# Side-chain replacements in a nanobody against a DsrH/TusB family protein

The target was a DsrH/TusB family sulfur metabolism protein from *Thalassolituus*.

Target sequence: MTIHMLFSANQQTLSEASAMLKDKDTLLLVGNGCYLAEQVKHSNSLALSQDMAARGQTNTTIKLISDSEWVELVASSDQVISWLD

Starting nanobody, numbered sequentially along the chain: EVQLVESGGGLVQPGGSLRLSCAASGSISSIPLKAWYRQAPGKGRELVAGILNNGITSYADSVKGRFTISRDNAKNTLYLQMNSLRPEDTAVYYCAFPIDTNGNGVYNKYWGQGTLVTVSS

Here is the predicted structure of the unmutated complex.
Amino acid sequence: MTIHMLFSANQQTLSEASAMLKDKDTLLLVGNGCYLAEQVKHSNSLALSQDMAARGQTNTTIKLISDSEWVELVASSDQVISWLD
Amino acid sequence: EVQLVESGGGLVQPGGSLRLSCAASGSISSIPLKAWYRQAPGKGRELVAGILNNGITSYADSVKGRFTISRDNAKNTLYLQMNSLRPEDTAVYYCAFPIDTNGNGVYNKYWGQGTLVTVSS
């Protein structure tokens, strides 16, 4: 299982990540990636609750996880892909 | 090629302390998660503690308040300070990191060989 962590608010970067996502993969919005929450189409998508709150992203349906759940998610994965601008 | 080597395990009495080290042969500063796992005989491997690149930590409930994860990026070393050890902490302890071996932003998980911790009177 692969975790894709999106740190970028750049729509092109989200498009590139989306093209590499497999159905079983998880997309996690981190930091500025949280600004793109309403544009994410992948069914298995998550965002960090504190990063969403810090950016005023309160009107979204994306599932939120805590910082401790973030550690557990990455720890349970076989592979991580980080998307930085 | 990055290699991970655990050390610091041994036999200790209940209530004692040990400090585990995980030395990496390359830089660990860009690695998204550094973590300690443990595996008791006949059981599955479980997460003990993790630290993210931004400093956020998480601990298994069974070790909270007793264990502390830390890192020294200048020495490429991950640490686990284990205090108030109990017999149920007996296990082989492993460090594991997602590592980008190809420089392309794809991190695969790599494991050390493990170090045995035995807590017994």

All structures and outcomes described here were predicted by a model, and none was measured experimentally.

## 1. Pro32Asn + Ser58Thr

Against the target, the Pro32Asn + Ser58Thr form was predicted to perform far worse than the starting design. In CDR1, Pro32 had only grazed target Met5, while Ser58 in CDR2 had rested against the target helix at Ser68 and Val71. Threonine's extra methyl group may have crowded that helix, but the variant could not be placed reliably, and neither replacement was tested alone.

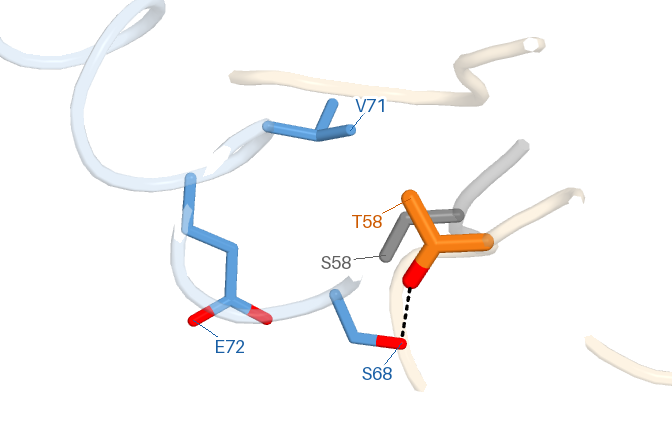
Ser58Thr beside target Ser68, Val71 and Glu72, with the old side chain gray, the new one orange and target residues blue. Throughout, dashed lines are the polar contacts of just the one model drawn; the text counts only contacts that most of the models share.

## 2. Ser58Ala + Tyr107Leu

The Ser58Ala + Tyr107Leu variant was likely to bind much less avidly than the starting design. Tyr107 in CDR3 had lain against Val80 of the target strand and shared a backbone hydrogen bond with it. The replacements removed that aromatic ring and the hydroxyl of Ser58. Either loss could have mattered, since no dependable complex emerged.

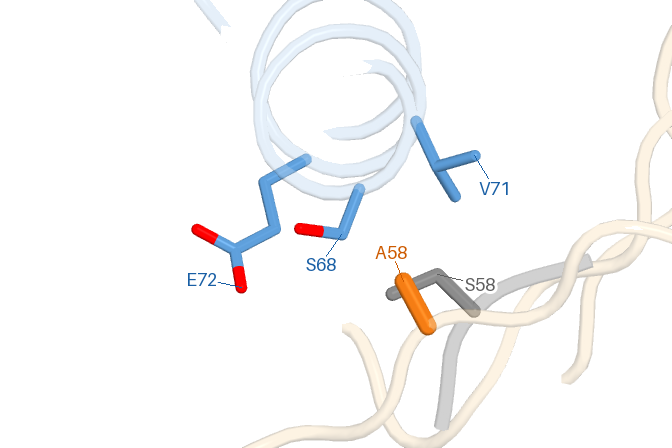
Ser58Ala with target Ser68, Val71 and Glu72.

## 3. Ser58Thr + Tyr107Trp

Per the model, Ser58Thr + Tyr107Trp probably impaired recognition of the target. Both side chains grew, one facing the target helix and the other its strand. The binding geometry was again uncertain, so crowding remained a conjecture.

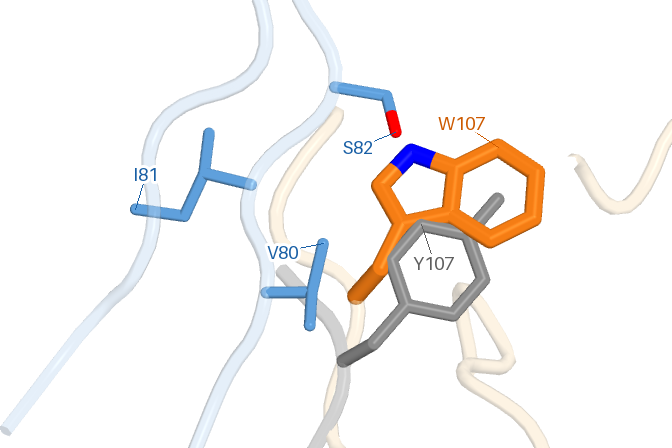
Tyr107Trp with target Val80, Ile81 and Ser82.

## 4. Leu33Ala + Lys109Asn

The Leu33Ala + Lys109Asn form performed far worse in the prediction than the starting design. Leu33 in CDR1 had covered target Val74 and Ala75. Lys109 in CDR3 had hydrogen-bonded to the backbone of target Ala75 and Ser77, and through its own backbone to target Asp78. The shorter side chains may have fallen short of the helix end, although no trustworthy pose was obtained.

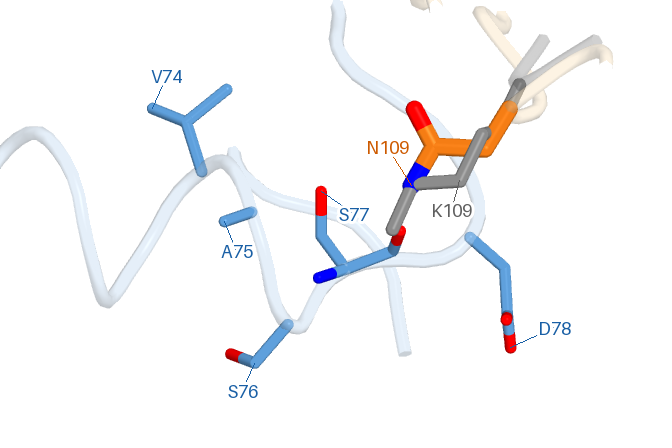
Lys109Asn, laid onto the earlier design's pose, with target residues Val74 to Asp78.

## 5. Lys34Met

The Lys34Met variant was expected to bind far more avidly than the starting design, and became the best design so far. Neither side chain at this CDR1 position touched the target consistently, so contacts did not explain the gain. An uncharged residue may have suited the nanobody's own packing beneath its loops.

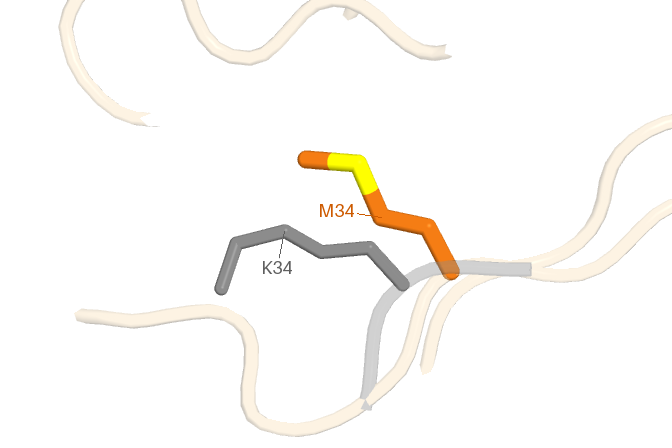
Lys34Met, with no target residue close enough to be drawn.

## 6. Val106Ile + Lys109His

Per the model, Val106Ile + Lys109His probably impaired recognition severely relative to the Met34 design. Like valine, Ile106 in CDR3 lay against target Gln79 and Ile81, and binder Leu33 gained contact with target Val71. His109 kept the hydrogen bond to target Ser77, exchanged Ala75 for Val74 as a partner, and lost the backbone link to Asp78. This rearrangement was a plausible cause, though the extra bulk of isoleucine could not be excluded.

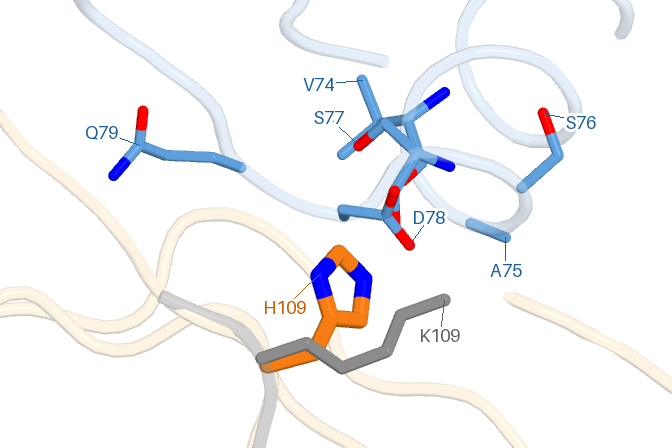
Lys109His with target residues Val74 to Gln79.

## 7. Val106Trp

The Val106Trp form was computed to perform far worse than the best design so far. Valine, a compact residue that favors strand conformations, had fitted against target Gln79 and Ile81. A bulky indole may have disrupted this pairing, but the model found no convincing arrangement of the complex.

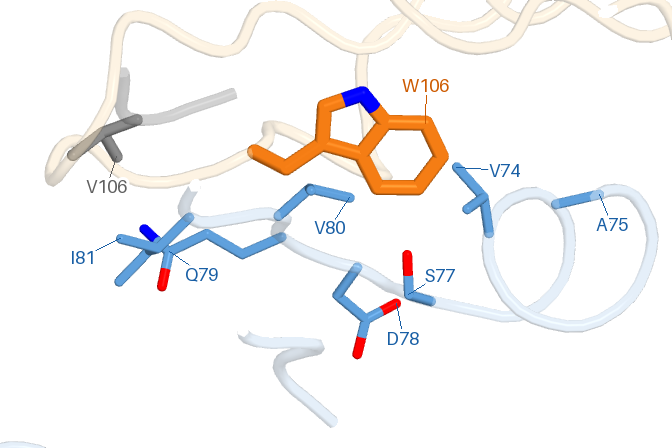
Val106Trp, laid onto the earlier design's pose, with target Val74, Ala75 and Ser77 to Ile81.

## 8. Lys109Pro

The Lys109Pro variant was predicted to bind much less avidly than the best design so far. Its placement on the target was unresolved. Proline has neither an amine side chain nor a backbone NH, so this design presumably depended on the hydrogen bonds from Lys109 to target Ala75, Ser77 and Asp78.

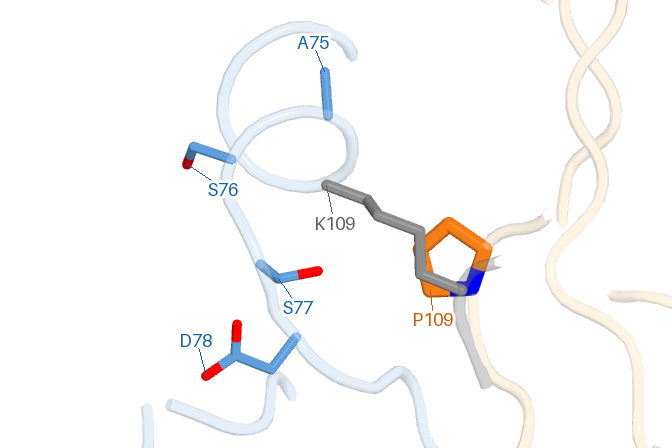
Lys109Pro with target residues Ala75 to Asp78.

## 9. Leu33Gln + Ile56Val

In the model, Leu33Gln + Ile56Val probably weakened recognition greatly. Gln33 stayed against target Val74 and Ala75 and added hydrogen bonds to the backbone of Val71 and Ala75. In CDR2, Ile56 had by now reached target Asp67, Trp70 and Val71, whereas valine met only Asp67. The new hydrogen bonds apparently did not repay the combined loss of hydrophobic cover on the helix.

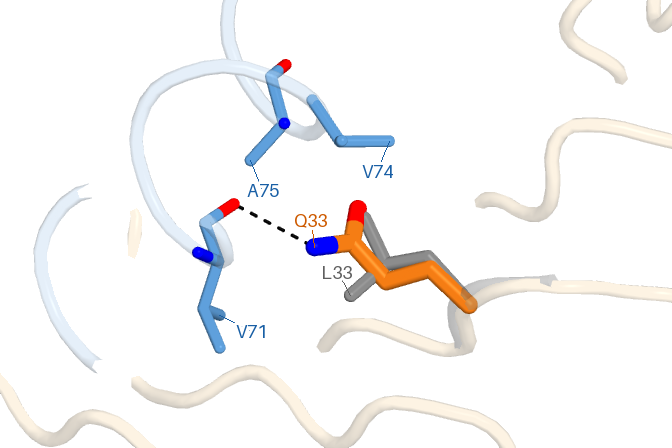
Leu33Gln with target Val71, Val74 and Ala75.

## 10. Pro98Lys + Gly105Asn

Against the target, the Pro98Lys + Gly105Asn form was predicted to outperform the Met34 design, and both CDR3 replacements were carried forward. Pro98 had merely brushed target Val74 and Val80. Lys98 lay against target Val74 and Ser77 and hydrogen-bonded to their backbone and that of Ala75, a fitting role for an amine near the exposed carbonyls of a helix end. Asn105 preserved glycine's backbone bond to target Ser82 and added packing there. Either replacement could have supplied the gain.

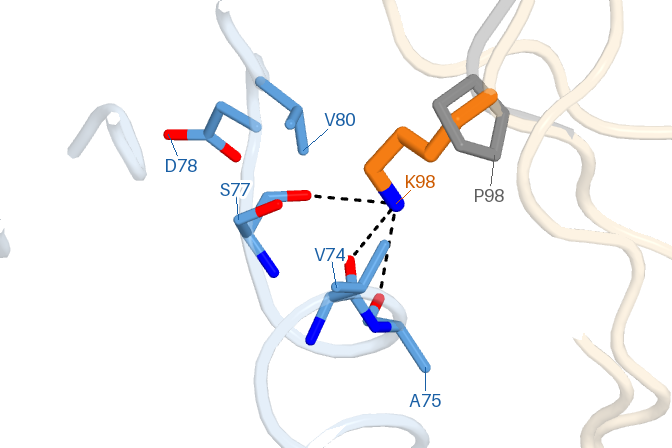
Pro98Lys with target Val74, Ala75, Ser77, Asp78 and Val80.

## 11. Lys109Pro

On the new background, the Lys109Pro variant was likely to bind about as well as the best design so far, and was not retained. Pro109 gave up the hydrogen bonds to target Ser77 and Asp78, while binder Leu52 gained contact with target Val74. The contrast with round 8 suggested that Lys98 now secured the helix end, making Lys109 dispensable, although Asn105 might also have helped.

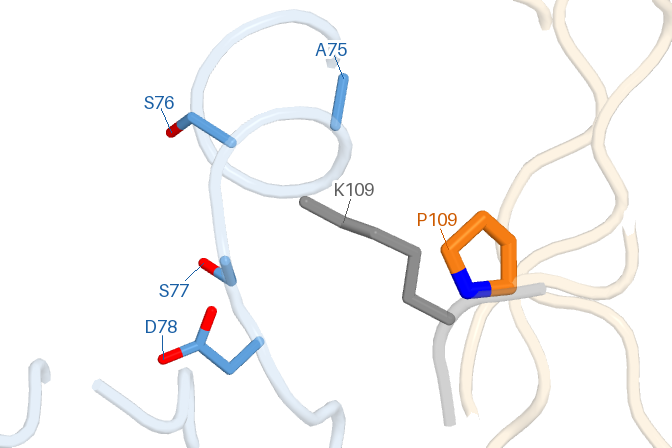
Lys109Pro with target Ala75, Ser76, Ser77 and Asp78.

## 12. Asn105Val + Asn108Gln

Per the model, Asn105Val + Asn108Gln probably impaired recognition. Val105 maintained both the backbone bond and the packing at target Ser82. Gln108, also in CDR3, kept the hydrogen bond to target Gln79 and added packing against it. With no interaction lost, the contacts left the decline unexplained.

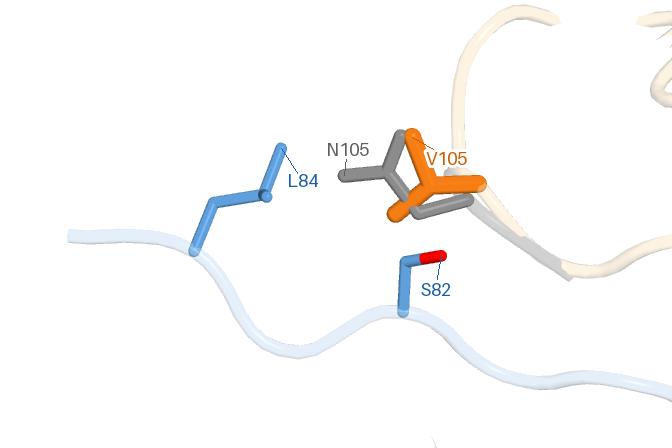
Asn105Val with target Ser82 and Leu84.

## 13. Gly50Asp

The Gly50Asp form performed far worse in the prediction than the best design so far. Gly50 in CDR2 had scarcely reached target Val71. Aspartate pressed against target Val71 and Ala75, and framework Leu47 lost contact with target Glu72. A carboxylate confined between nonpolar groups and near another acid was probably costly.

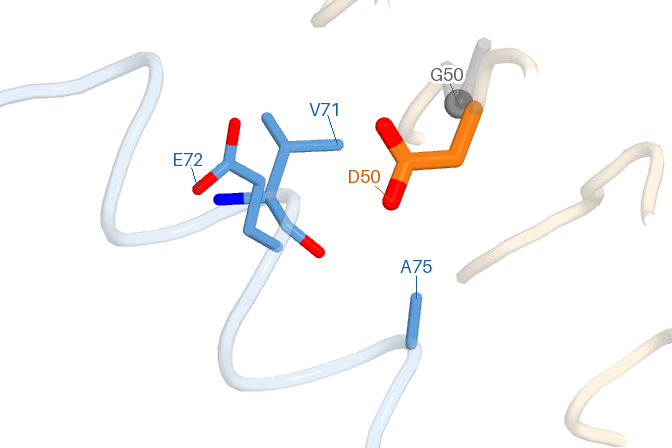
Gly50Asp with target Val71, Glu72 and Ala75.

## 14. Tyr107Gln + Asn108Tyr

The Tyr107Gln + Asn108Tyr variant was expected to bind far less avidly than the best design so far. Gln107 lost the backbone bond to target Val80 and the packing against Val80 and Ser82. Tyr108 lay against target Asp78 and Gln79 without the former hydrogen bond to Gln79.

The nanobody shifted, bringing its Pro32, Leu52 and Asp100 against target Val80, Val74 and Ile81, respectively. Framework Tyr37 lost its hydrogen bond to target Ala75, and Leu47 left target Glu72 and Ala75. Strand pairing thus seemed to help position the whole binder.

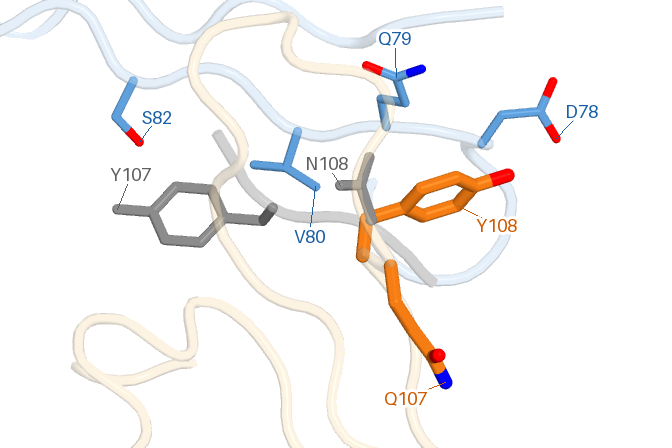
Tyr107Gln + Asn108Tyr with target Asp78, Gln79, Val80 and Ser82.

## 15. Pro32Leu + Lys98Phe

Per the model, Pro32Leu + Lys98Phe probably enhanced recognition, and the variant became the best design so far. Leu32 reached target Met5 and Val80, where proline had made no lasting contact. Phe98 surrendered lysine's hydrogen bonds but covered target Val74, Ala75, Ser77 and Val80, and binder Tyr37 regained packing against target Ala75. Together, the replacements appeared to bury the nonpolar surface between helix and strand.

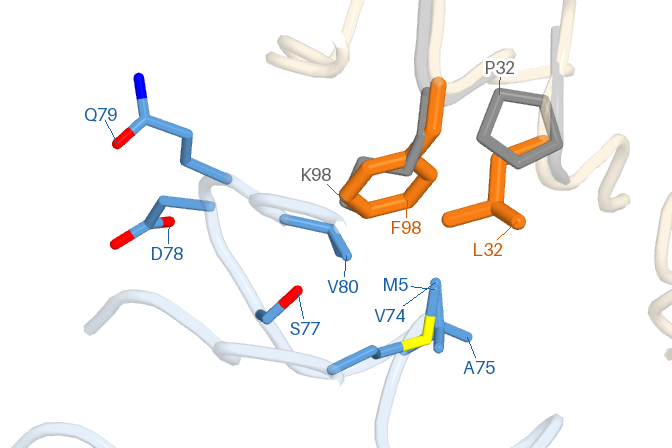
Pro32Leu + Lys98Phe with target Met5, Val74, Ala75 and Ser77 to Val80.

## 16. Leu32Trp + Tyr107Trp

The Leu32Trp + Tyr107Trp form was predicted to perform worse than the best design so far. Trp32 met target Met5, Phe7 and Trp70 but left Val80. Trp107 kept its interactions with target Val80 and added Ser82, against which binder Asn105 no longer packed. Binder Phe98 traded target Ala75 for Asp78 and Gln79. The larger rings may have displaced well-fitted neighbors.

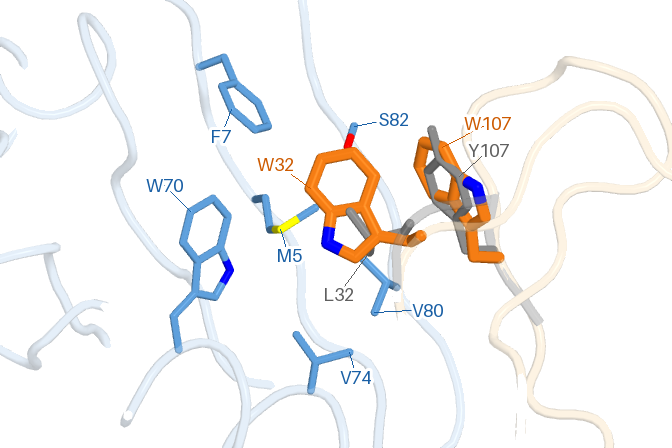
Leu32Trp + Tyr107Trp with target Met5, Phe7, Trp70, Val74, Val80 and Ser82.

## The final design and the target's preferences

The best design overall came from round 15 and carried Pro32Leu + Lys34Met + Pro98Phe + Gly105Asn. Its interface was modelled with confidence, and it was predicted to bind far better than the starting nanobody.

Final sequence: EVQLVESGGGLVQPGGSLRLSCAASGSISSILLMAWYRQAPGKGRELVAGILNNGITSYADSVKGRFTISRDNAKNTLYLQMNSLRPEDTAVYYCAFFIDTNGNNVYNKYWGQGTLVTVSS

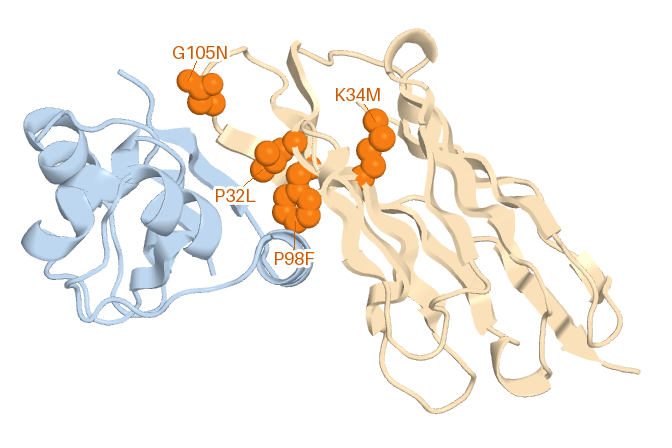
The whole final complex, with the target pale blue, the binder pale orange and side chains that differ from the start as orange spheres.

The predictions favored hydrophobic cover of the target helix by binder Leu33, Leu47, Leu52 and Ile56, supported by hydrogen bonds from Tyr37 to target Ala75 and from the small Ser58 to target Glu72. Along the target strand, they favored backbone pairing through binder Asn105 and Tyr107, with a compact Val106 and a hydrogen-bonding Asn108. Between helix and strand, binder Leu32 with Phe98 was preferred, as was methionine at position 34 behind the interface. The target's helix end appeared to need a hydrogen-bond donor, supplied by binder Lys109 or Lys98.

The predictions argued against aspartate at binder position 50, tryptophan at 106, and removal of Lys109 while position 98 was proline. On the weaker evidence of paired replacements, they also disfavored small or polar residues at 33, a shorter side chain at 56, tryptophan at 32, and departures from Ser58, Tyr107 or Asn108.